# Reading a nanobody's interface with a bacterial enzyme

The nanobody covers a surface of a putative bacterial quinol monooxygenase where a helical stretch, a glutamine-rich loop and neighbouring strands meet. Polar side chains and exposed backbone lie among hydrophobic patches.

Target sequence: MSSDNQAITVLGQVRAKARHEADVRAGLQALIEPARLESGCISYEMFEDVEHTGSFYFVEEWESQSALHLHVKRLQPHMNKILPMLSQQLQISVIRPPE

Starting nanobody: QVQLQESGGGLVQAGGSLRLSCAASGYTISSLSIGWYRQAPGKEREFVAAIYSLDITFYADSVKGRFTISRDNAKNTVYLQMNSLKPEDTAVYYCAAQRTITVDYTYWGQGTQVTVSS

In silico complex, binder last:
Amino acid sequence: MSSDNQAITVLGQVRAKARHEADVRAGLQALIEPARLESGCISYEMFEDVEHTGSFYFVEEWESQSALHLHVKRLQPHMNKILPMLSQQLQISVIRPPE
Amino acid sequence: QVQLQESGGGLVQAGGSLRLSCAASGYTISSLSIGWYRQAPGKEREFVAAIYSLDITFYADSVKGRFTISRDNAKNTVYLQMNSLKPEDTAVYYCAAQRTITVDYTYWGQGTQVTVSS
């Protein structure tokens, strides 16, 4: 597959440790507007699970794999502050509409 | 069931290098999110590195620039290249996997000891 000329849809899943829900939420929320301003960002949306407080989802669209990789590089210092407050491993999946 | 087998641990002098391997069976590694964790005696297990689809990688601050996570899909194996090792890197290193999309199941390897002498 060509990696640089295809839009990429990403599902991120983040689950905060007990007692860290508010800190994780705030840290993740602070990422949204800067991400939306990055070159190649089509959309960047955050959600919280209605039945599991502190479980968050991101649905992102990027114009290319290159745009996504640049976002990930920029993201890492911010995520490194959040990662110790997570109860489960961060999940990142590439997804698409079913055929 | 995912089964994970770590290897490559050992005793090494400070400044040295080791490469850890995590061989997966039961699922292809393209269907897994795989990470490395470590635990020193008397300390909590801590995150080291993870690799995701499209070779997206994350590293703990304490190892950034010294450790590199990678994978070989043909061998169904994830690697952790550890350079410039320090005594504080001494720990049991565990690989962990979750099936993509589901977060209900974390599969752990048995662990491999890394000891860095000064």

All structures and binding changes here are computed, and none has been measured. Numbering runs sequentially along each chain, without an antibody scheme. Substitutions are always in the nanobody, and each trial is compared with the parent sequence, the best design up to that point.

## Trial 1: Ser53Asp + Phe58Met + Gln98Asn

In CDR2, Ser53 touches target Val94, and Phe58 spans target Val72, Leu75, Gln76, Met79, Leu90 and Ile92. CDR3's Gln98 meets target Gln89 and Gln91. What do these substitutions do?

Result: Computed binding goes up, and this becomes the parent sequence. Asp53 and Asn98 add hydrogen bonds to the target backbone at Val94 and Gln89 respectively, while Met58 covers a smaller patch. The new bonds may explain the gain.

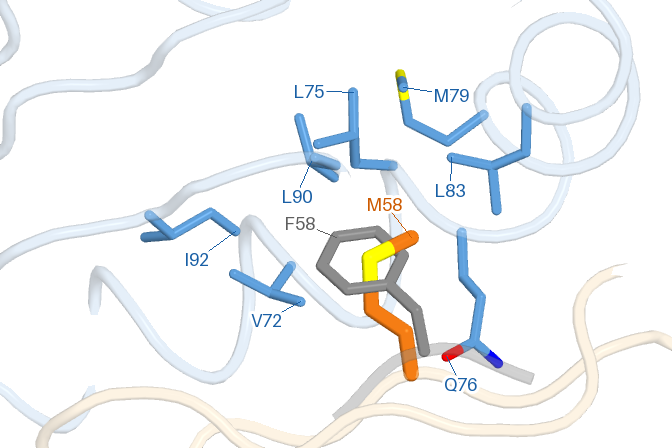
Phe58Met near target Gln76, Met79 and Leu90, with the old side chain gray, the new one orange and target residues blue. These views use one predicted model apiece and draw its polar contacts as dashes; a bond that most other predictions lack is treated as absent in the text.

## Trial 2: Asp53Glu + Leu54Val + Thr57Arg

Asp53 bonds to target Val94, Leu54 contacts target Ile8, Gln65, His69 and Val94, and Thr57 grazes the helical stretch. How does reshaping CDR2 fare?

Result: Computed binding goes down sharply. The nanobody docks differently, with Glu53 forming a salt bridge to target Lys73. That apparently cannot replace the original fit.

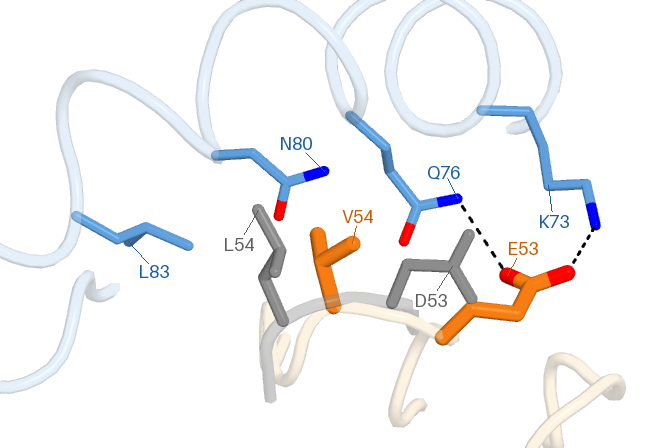
Leu54Val and Asp53Glu near target Lys73, Gln76 and Leu83, with the parent overlaid on the variant's pose.

## Trial 3: Asp53Thr + Ile101Thr + Val103Glu

Asp53 holds target Val94. In CDR3, Ile101 meets target Leu11 and Gln13, and Val103 meets target Gln13, Arg15, Gln88 and Gln91. Does a more polar CDR3 suit these strands?

Result: Computed binding goes down. Thr53 loses the Val94 bond, Thr101 leaves Leu11, and Glu103 finds no stable partner. Lost hydrophobic contact probably contributes.

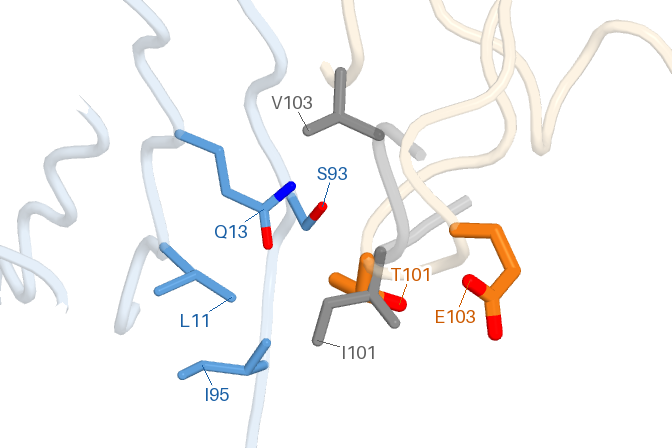
Val103Glu and Ile101Thr near target Leu11 and Gln13, with the parent overlaid on the variant's pose.

## Trial 4: Met58Tyr + Ile101Arg + Thr106Ile

Met58 rests against target Gln76, Met79 and Leu90, and Ile101 against target Leu11. CDR3's Thr106 hydrogen-bonds to target Gln88 and Gln89. What follows?

Result: There is a large drop in computed binding. Tyr58 still covers Met79 and Leu90, but Arg101 abandons Leu11, and Ile106, lacking a hydroxyl, loses the loop bonds. The CDR3 losses are the likelier cause.

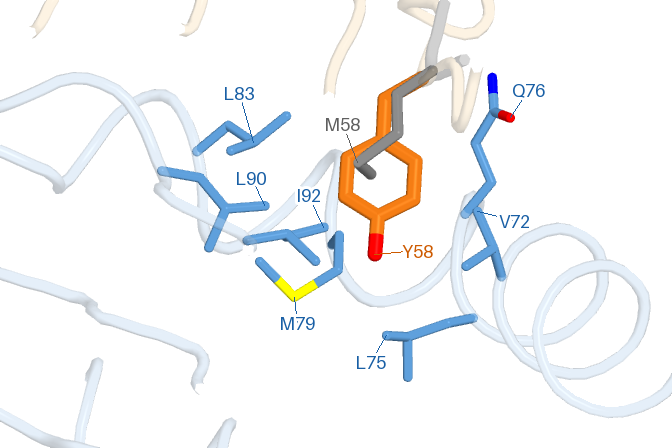
Met58Tyr near target Val72, Met79 and Leu90.

## Trial 5: Tyr52Thr + Ile56Lys + Met58Leu

CDR2's Tyr52 lies along target Leu90, Gln91 and Ile92, bonding to the Leu90 backbone. Ile56 contacts target Leu68, His69 and Val72, and Met58 covers target Met79. What happens when all three change?

Result: Computed binding goes down steeply, and the nanobody cannot be placed reliably. Removing a ring and putting charge against a largely nonpolar patch are both plausible causes.

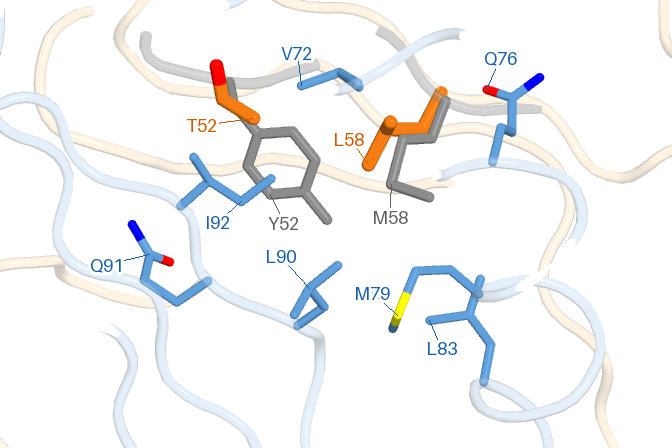
Met58Leu and Tyr52Thr near target Met79, Leu90 and Ile92, with the variant overlaid on the parent's pose.

## Trial 6: Ile34Val + Leu54Pro + Thr57Leu

CDR1's Ile34 only brushes target Gln89, and Thr57 target Val72 and Gln76. Leu54 touches target Ile8, Gln65 and Val94, and its backbone bonds to target His69. Which way does binding move?

Result: Computed binding goes far down. Pro54 loses the His69 bond, and Asp53 lets go of Val94. Proline has no backbone NH and restricts the chain, so it may distort this turn.

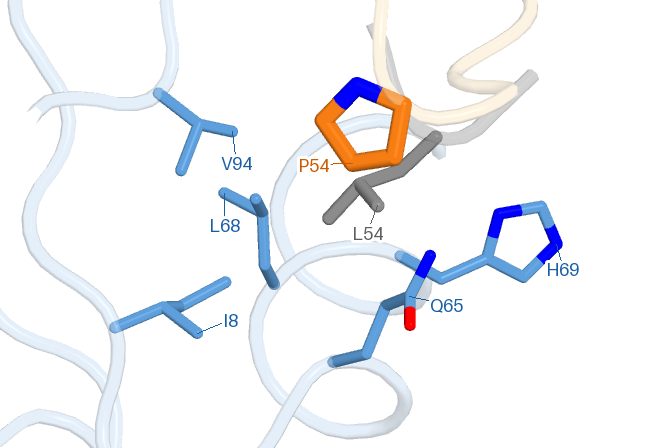
Leu54Pro near target Gln65, His69 and Val94.

## Trial 7: Tyr52Val + Thr106Gly

Tyr52 covers target Leu90 through Ile92, while Thr106 bonds to target Gln88 and Gln89. What is the effect of smaller residues?

Result: Computed binding goes down heavily. Val52 reaches only Ile92, Gly106 loses the loop bonds, and the nanobody's Ser33 loses its bonds to target Gln89 and Gln91. The hold on this segment seems to loosen from both sides.

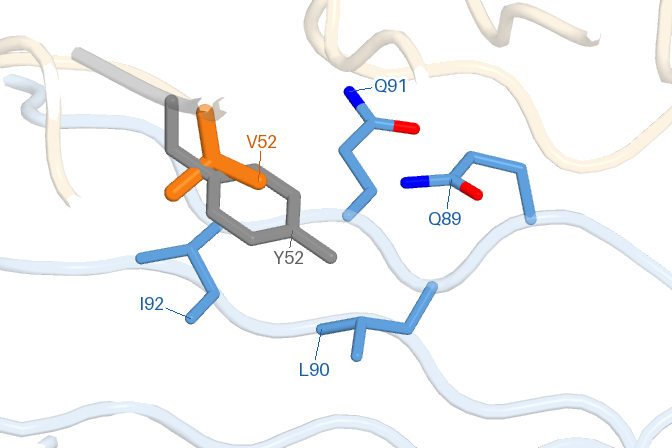
Tyr52Val near target Leu90, Gln91 and Ile92.

## Trial 8: Leu54Ile + Tyr59Ser + Asp104Ser

Leu54 sits by target Gln65, His69 and Val94. CDR2's Tyr59 bonds through its backbone to target Gln76 and Asn80, and CDR3's Asp104 skims target Arg15 and Gln88. How much do these side chains matter?

Result: Computed binding holds about level, and the parent sequence stays. Ile54 keeps the His69 bond and similar packing, and Ser59 keeps the Gln76 bond. The tolerance probably reflects how little the side chains at 59 and 104 engage.

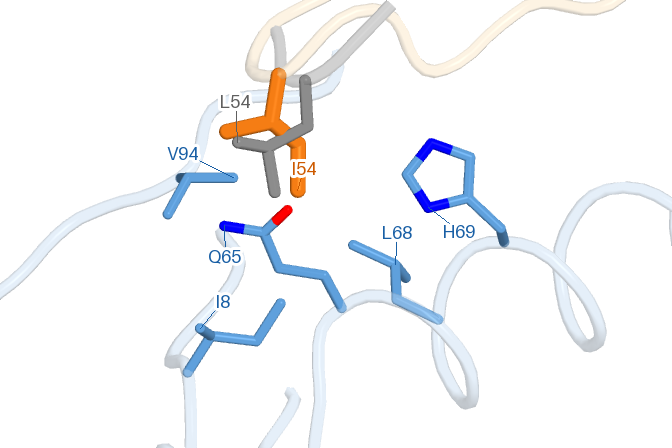
Leu54Ile near target Gln65, His69 and Val94.

## Trial 9: Tyr52Phe + Tyr105Trp

Tyr52 bonds to the backbone of target Leu90, while CDR3's Tyr105 hardly reaches target Gln88. Are these aromatic rings interchangeable?

Result: Computed binding goes down sharply, with no dependable docking arrangement. The missing hydroxyl at 52 or the added bulk at 105 could be responsible.

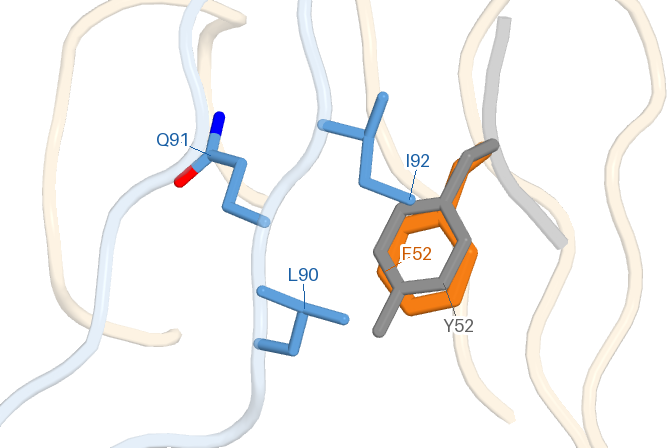
Tyr52Phe near target Leu90, Gln91 and Ile92.

## Trial 10: Ser33Glu + Asn98Ser

CDR1's Ser33 and CDR3's Asn98 both hydrogen-bond to target Gln89 and Gln91. How do other polar residues fare?

Result: Down goes computed binding, by a wide margin, and the complex is uncertain. Glutamate may be too long for this spot, and serine too short to replace asparagine.

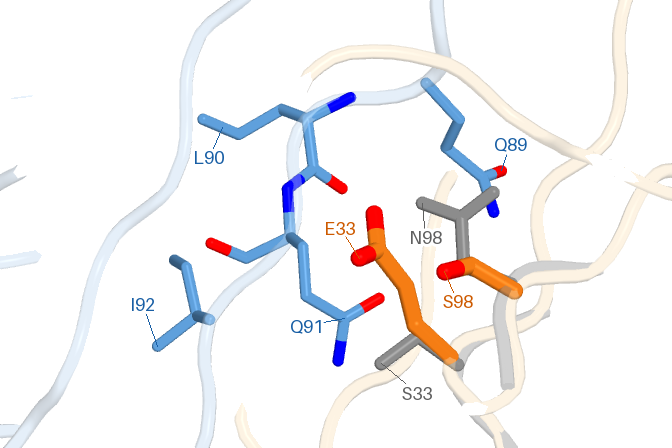
Ser33Glu and Asn98Ser near target Gln89 and Gln91, with the variant overlaid on the parent's pose.

## Trial 11: Tyr52Asn + Ile56Leu

Tyr52 lies against target Leu90 through Ile92, and Ile56 against target Leu68, His69 and Val72. What comes of an amide and an isomer?

Result: Computed binding goes down greatly, and no trustworthy placement emerges. Asparagine probably cannot supply the ring's broad surface, though leucine's different branching may also matter.

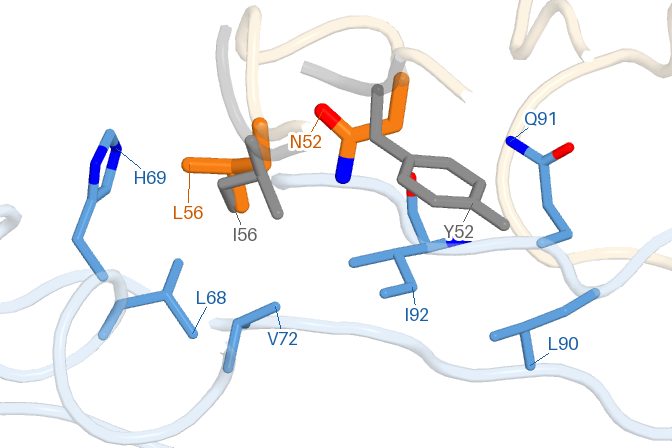
Ile56Leu and Tyr52Asn near target Val72, Leu90 and Ile92, with the variant overlaid on the parent's pose.

## Trial 12: Ser33Thr + Ile101Phe

Ser33 bonds to target Gln89 and Gln91, and Ile101 contacts target Leu11 and Gln13. What does added bulk do?

Result: Computed binding goes up, making this the parent sequence. Thr33 keeps serine's bonds and adds packing against Gln89. Phe101 spreads across target Leu11, Ser93 and Ile95. Fuller surface coverage may outweigh the loss of Tyr52's bond to Leu90.

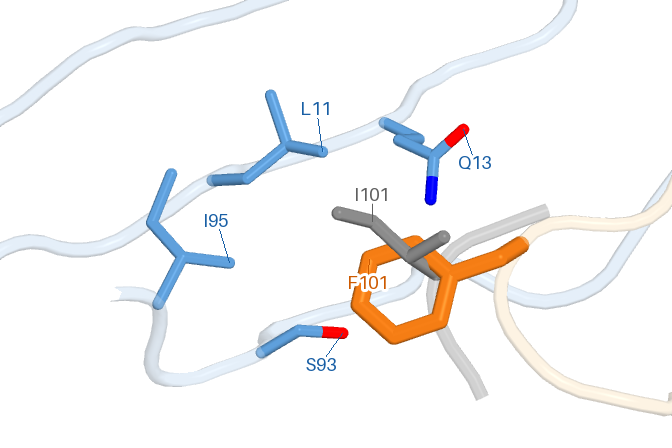
Ile101Phe near target Leu11, Ser93 and Ile95.

## Trial 13: Ala96Gln + Thr100His

In CDR3, Ala96 bonds through its backbone to target Gln89, and Thr100 brushes target Gln91. How do larger polar side chains behave?

Result: Computed binding goes down a long way. Gln96 bonds to Gln89 itself, but the backbones of the nanobody's Thr33 and Gly35 lose that partner. His100 adds little. The longer side chain at 96 may displace Gln89 from its niche.

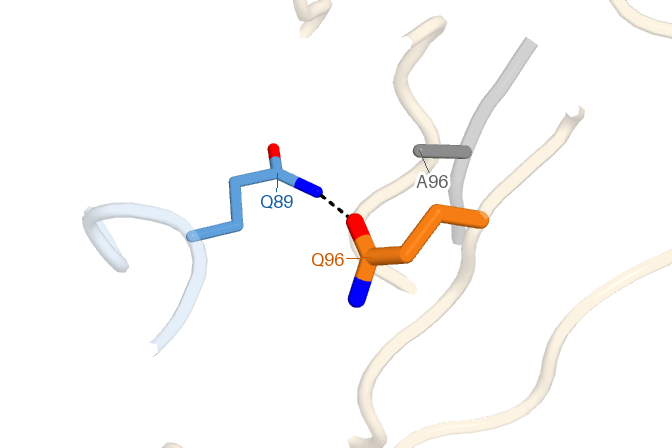
Ala96Gln beside target Gln89.

## Trial 14: Asp53Asn + Asn98Gly

Asp53 contacts target Ser93 and Val94, and Asn98 bonds to target Gln89. What if one loses its charge and the other its side chain?

Result: A large fall in computed binding follows. Asn53 keeps the Val94 bond, but Gly98 scarcely meets Gln89, and Ala96 loses its bond there too. Weaker anchoring of Gln89 is the likelier explanation.

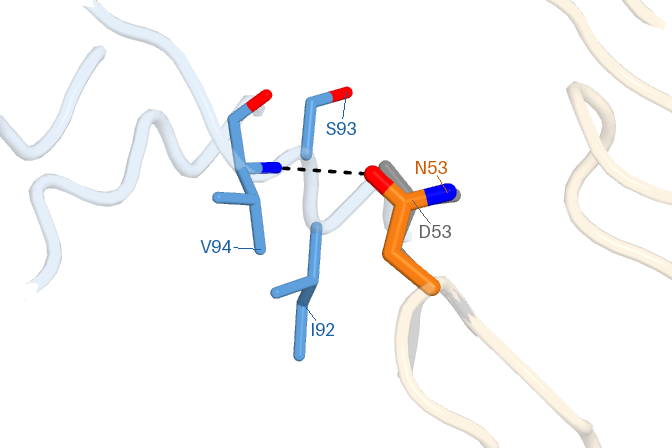
Asp53Asn near target Ile92, Ser93 and Val94.

## Trial 15: Asp53Tyr + Ile56Tyr

Asp53 sits against target Ser93 and Val94, and Ile56 against target Leu68, His69 and Val72. How do tyrosines fit?

Result: Computed binding goes down severely, leaving the nanobody's position unresolved. The rings may crowd the space between helix and strand.

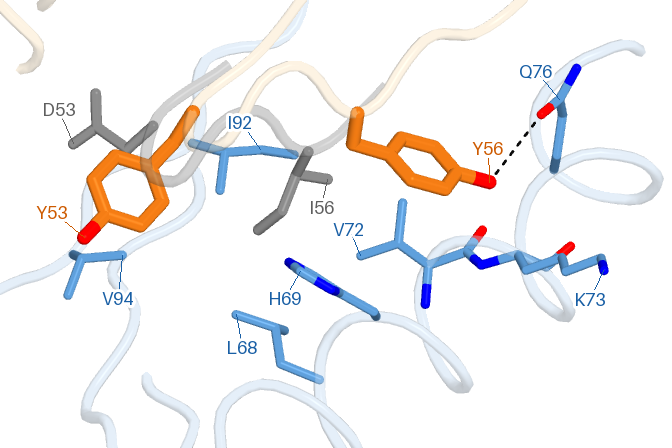
Ile56Tyr and Asp53Tyr near target His69, Val72 and Val94.

## Trial 16: Arg99Ile + Val103Leu

In CDR3, Arg99 grazes target Gln91, and Val103 touches target Arg15. What do these aliphatic residues bring?

Result: Computed binding goes up, and the pair joins the parent sequence. Leu103 reaches target Gln13, Val14, Arg15 and Tyr57, and bonds to Arg15 through its backbone. The backbones of Ile99 and the nanobody's Thr102 bond to target Gln91. CDR3 appears to settle more closely against the strands.

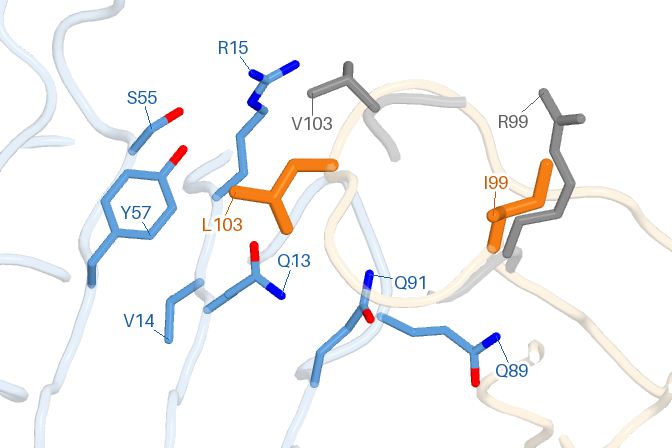
Val103Leu and Arg99Ile near target Arg15, Tyr57 and Gln91.

## Trial 17: Asp53Ser + Leu103Ile

Asp53 bonds to the backbone of target Val94, and Leu103 covers target Gln13 through Arg15 and Tyr57. What do a shorter residue and an isomer change?

Result: Computed binding goes down. Ser53 preserves the Val94 bond, but Ile103 loses Val14, Tyr57 and the Arg15 bond, and other CDR3 bonds disappear. Branching nearer the backbone probably limits its reach.

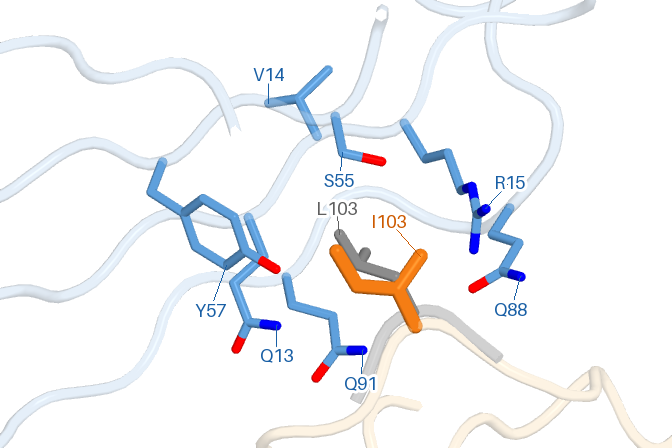
Leu103Ile near target Val14, Arg15 and Tyr57.

## Trial 18: Ile56His + Thr57Gln

Ile56 rests on target Leu68, His69 and Val72, while Thr57 skims target Val72 and Gln76. How does this polar pair perform?

Result: Computed binding goes down sharply, with no reliable model of the complex. Histidine may match isoleucine's patch poorly in both shape and polarity.

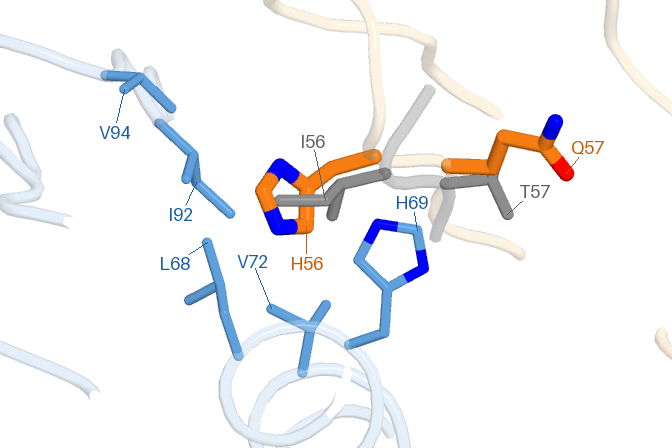
Ile56His and Thr57Gln near target Leu68, His69 and Val72, with the variant overlaid on the parent's pose.

## The overall best design

The best design comes from trial 16 and carries Ser33Thr + Ser53Asp + Phe58Met + Gln98Asn + Arg99Ile + Ile101Phe + Val103Leu. Its computed binding is far above the start's, and its interface is confidently predicted.

Final nanobody: QVQLQESGGGLVQAGGSLRLSCAASGYTISSLTIGWYRQAPGKEREFVAAIYDLDITMYADSVKGRFTISRDNAKNTVYLQMNSLKPEDTAVYYCAANITFTLDYTYWGQGTQVTVSS

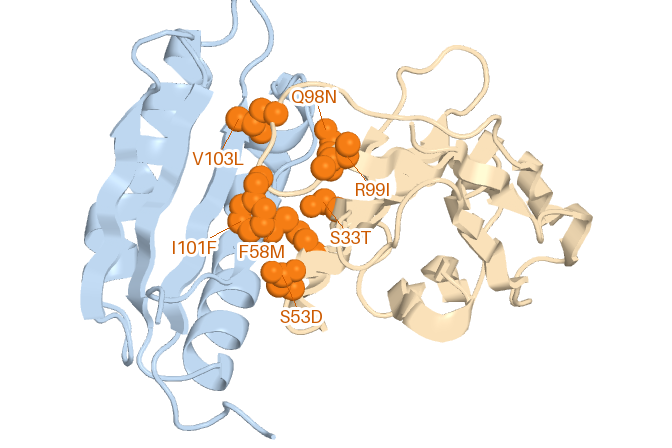
The whole complex, with the target pale blue, the nanobody pale orange and side chains differing from the start as orange spheres.

## What this target wants from a binder

Every trial combines substitutions, so preferences at single positions are inferences. Around target Gln88, Gln89 and Gln91, the predictions favor compact hydrogen-bonding residues on the nanobody: Thr33, Asn98 and Thr106, with a small Ala96 leaving room for backbone bonds.

In CDR2, they favor Tyr52 along target Leu90 through Ile92, Asp53 at the target's Val94 backbone, leucine or isoleucine at 54, Ile56 against the helix and Met58 over target Met79. In CDR3, they favor hydrophobic reach, with Phe101 over target Leu11 and Ile95, and Leu103 extending to target Tyr57, alongside Ile99.

The predictions argue against replacing Tyr52 or Ile56, since every variant that does so fares much worse. They also disfavor proline at 54, long side chains at 33 or 96, glycine at 98 or 106, and charged residues at 101 or 103.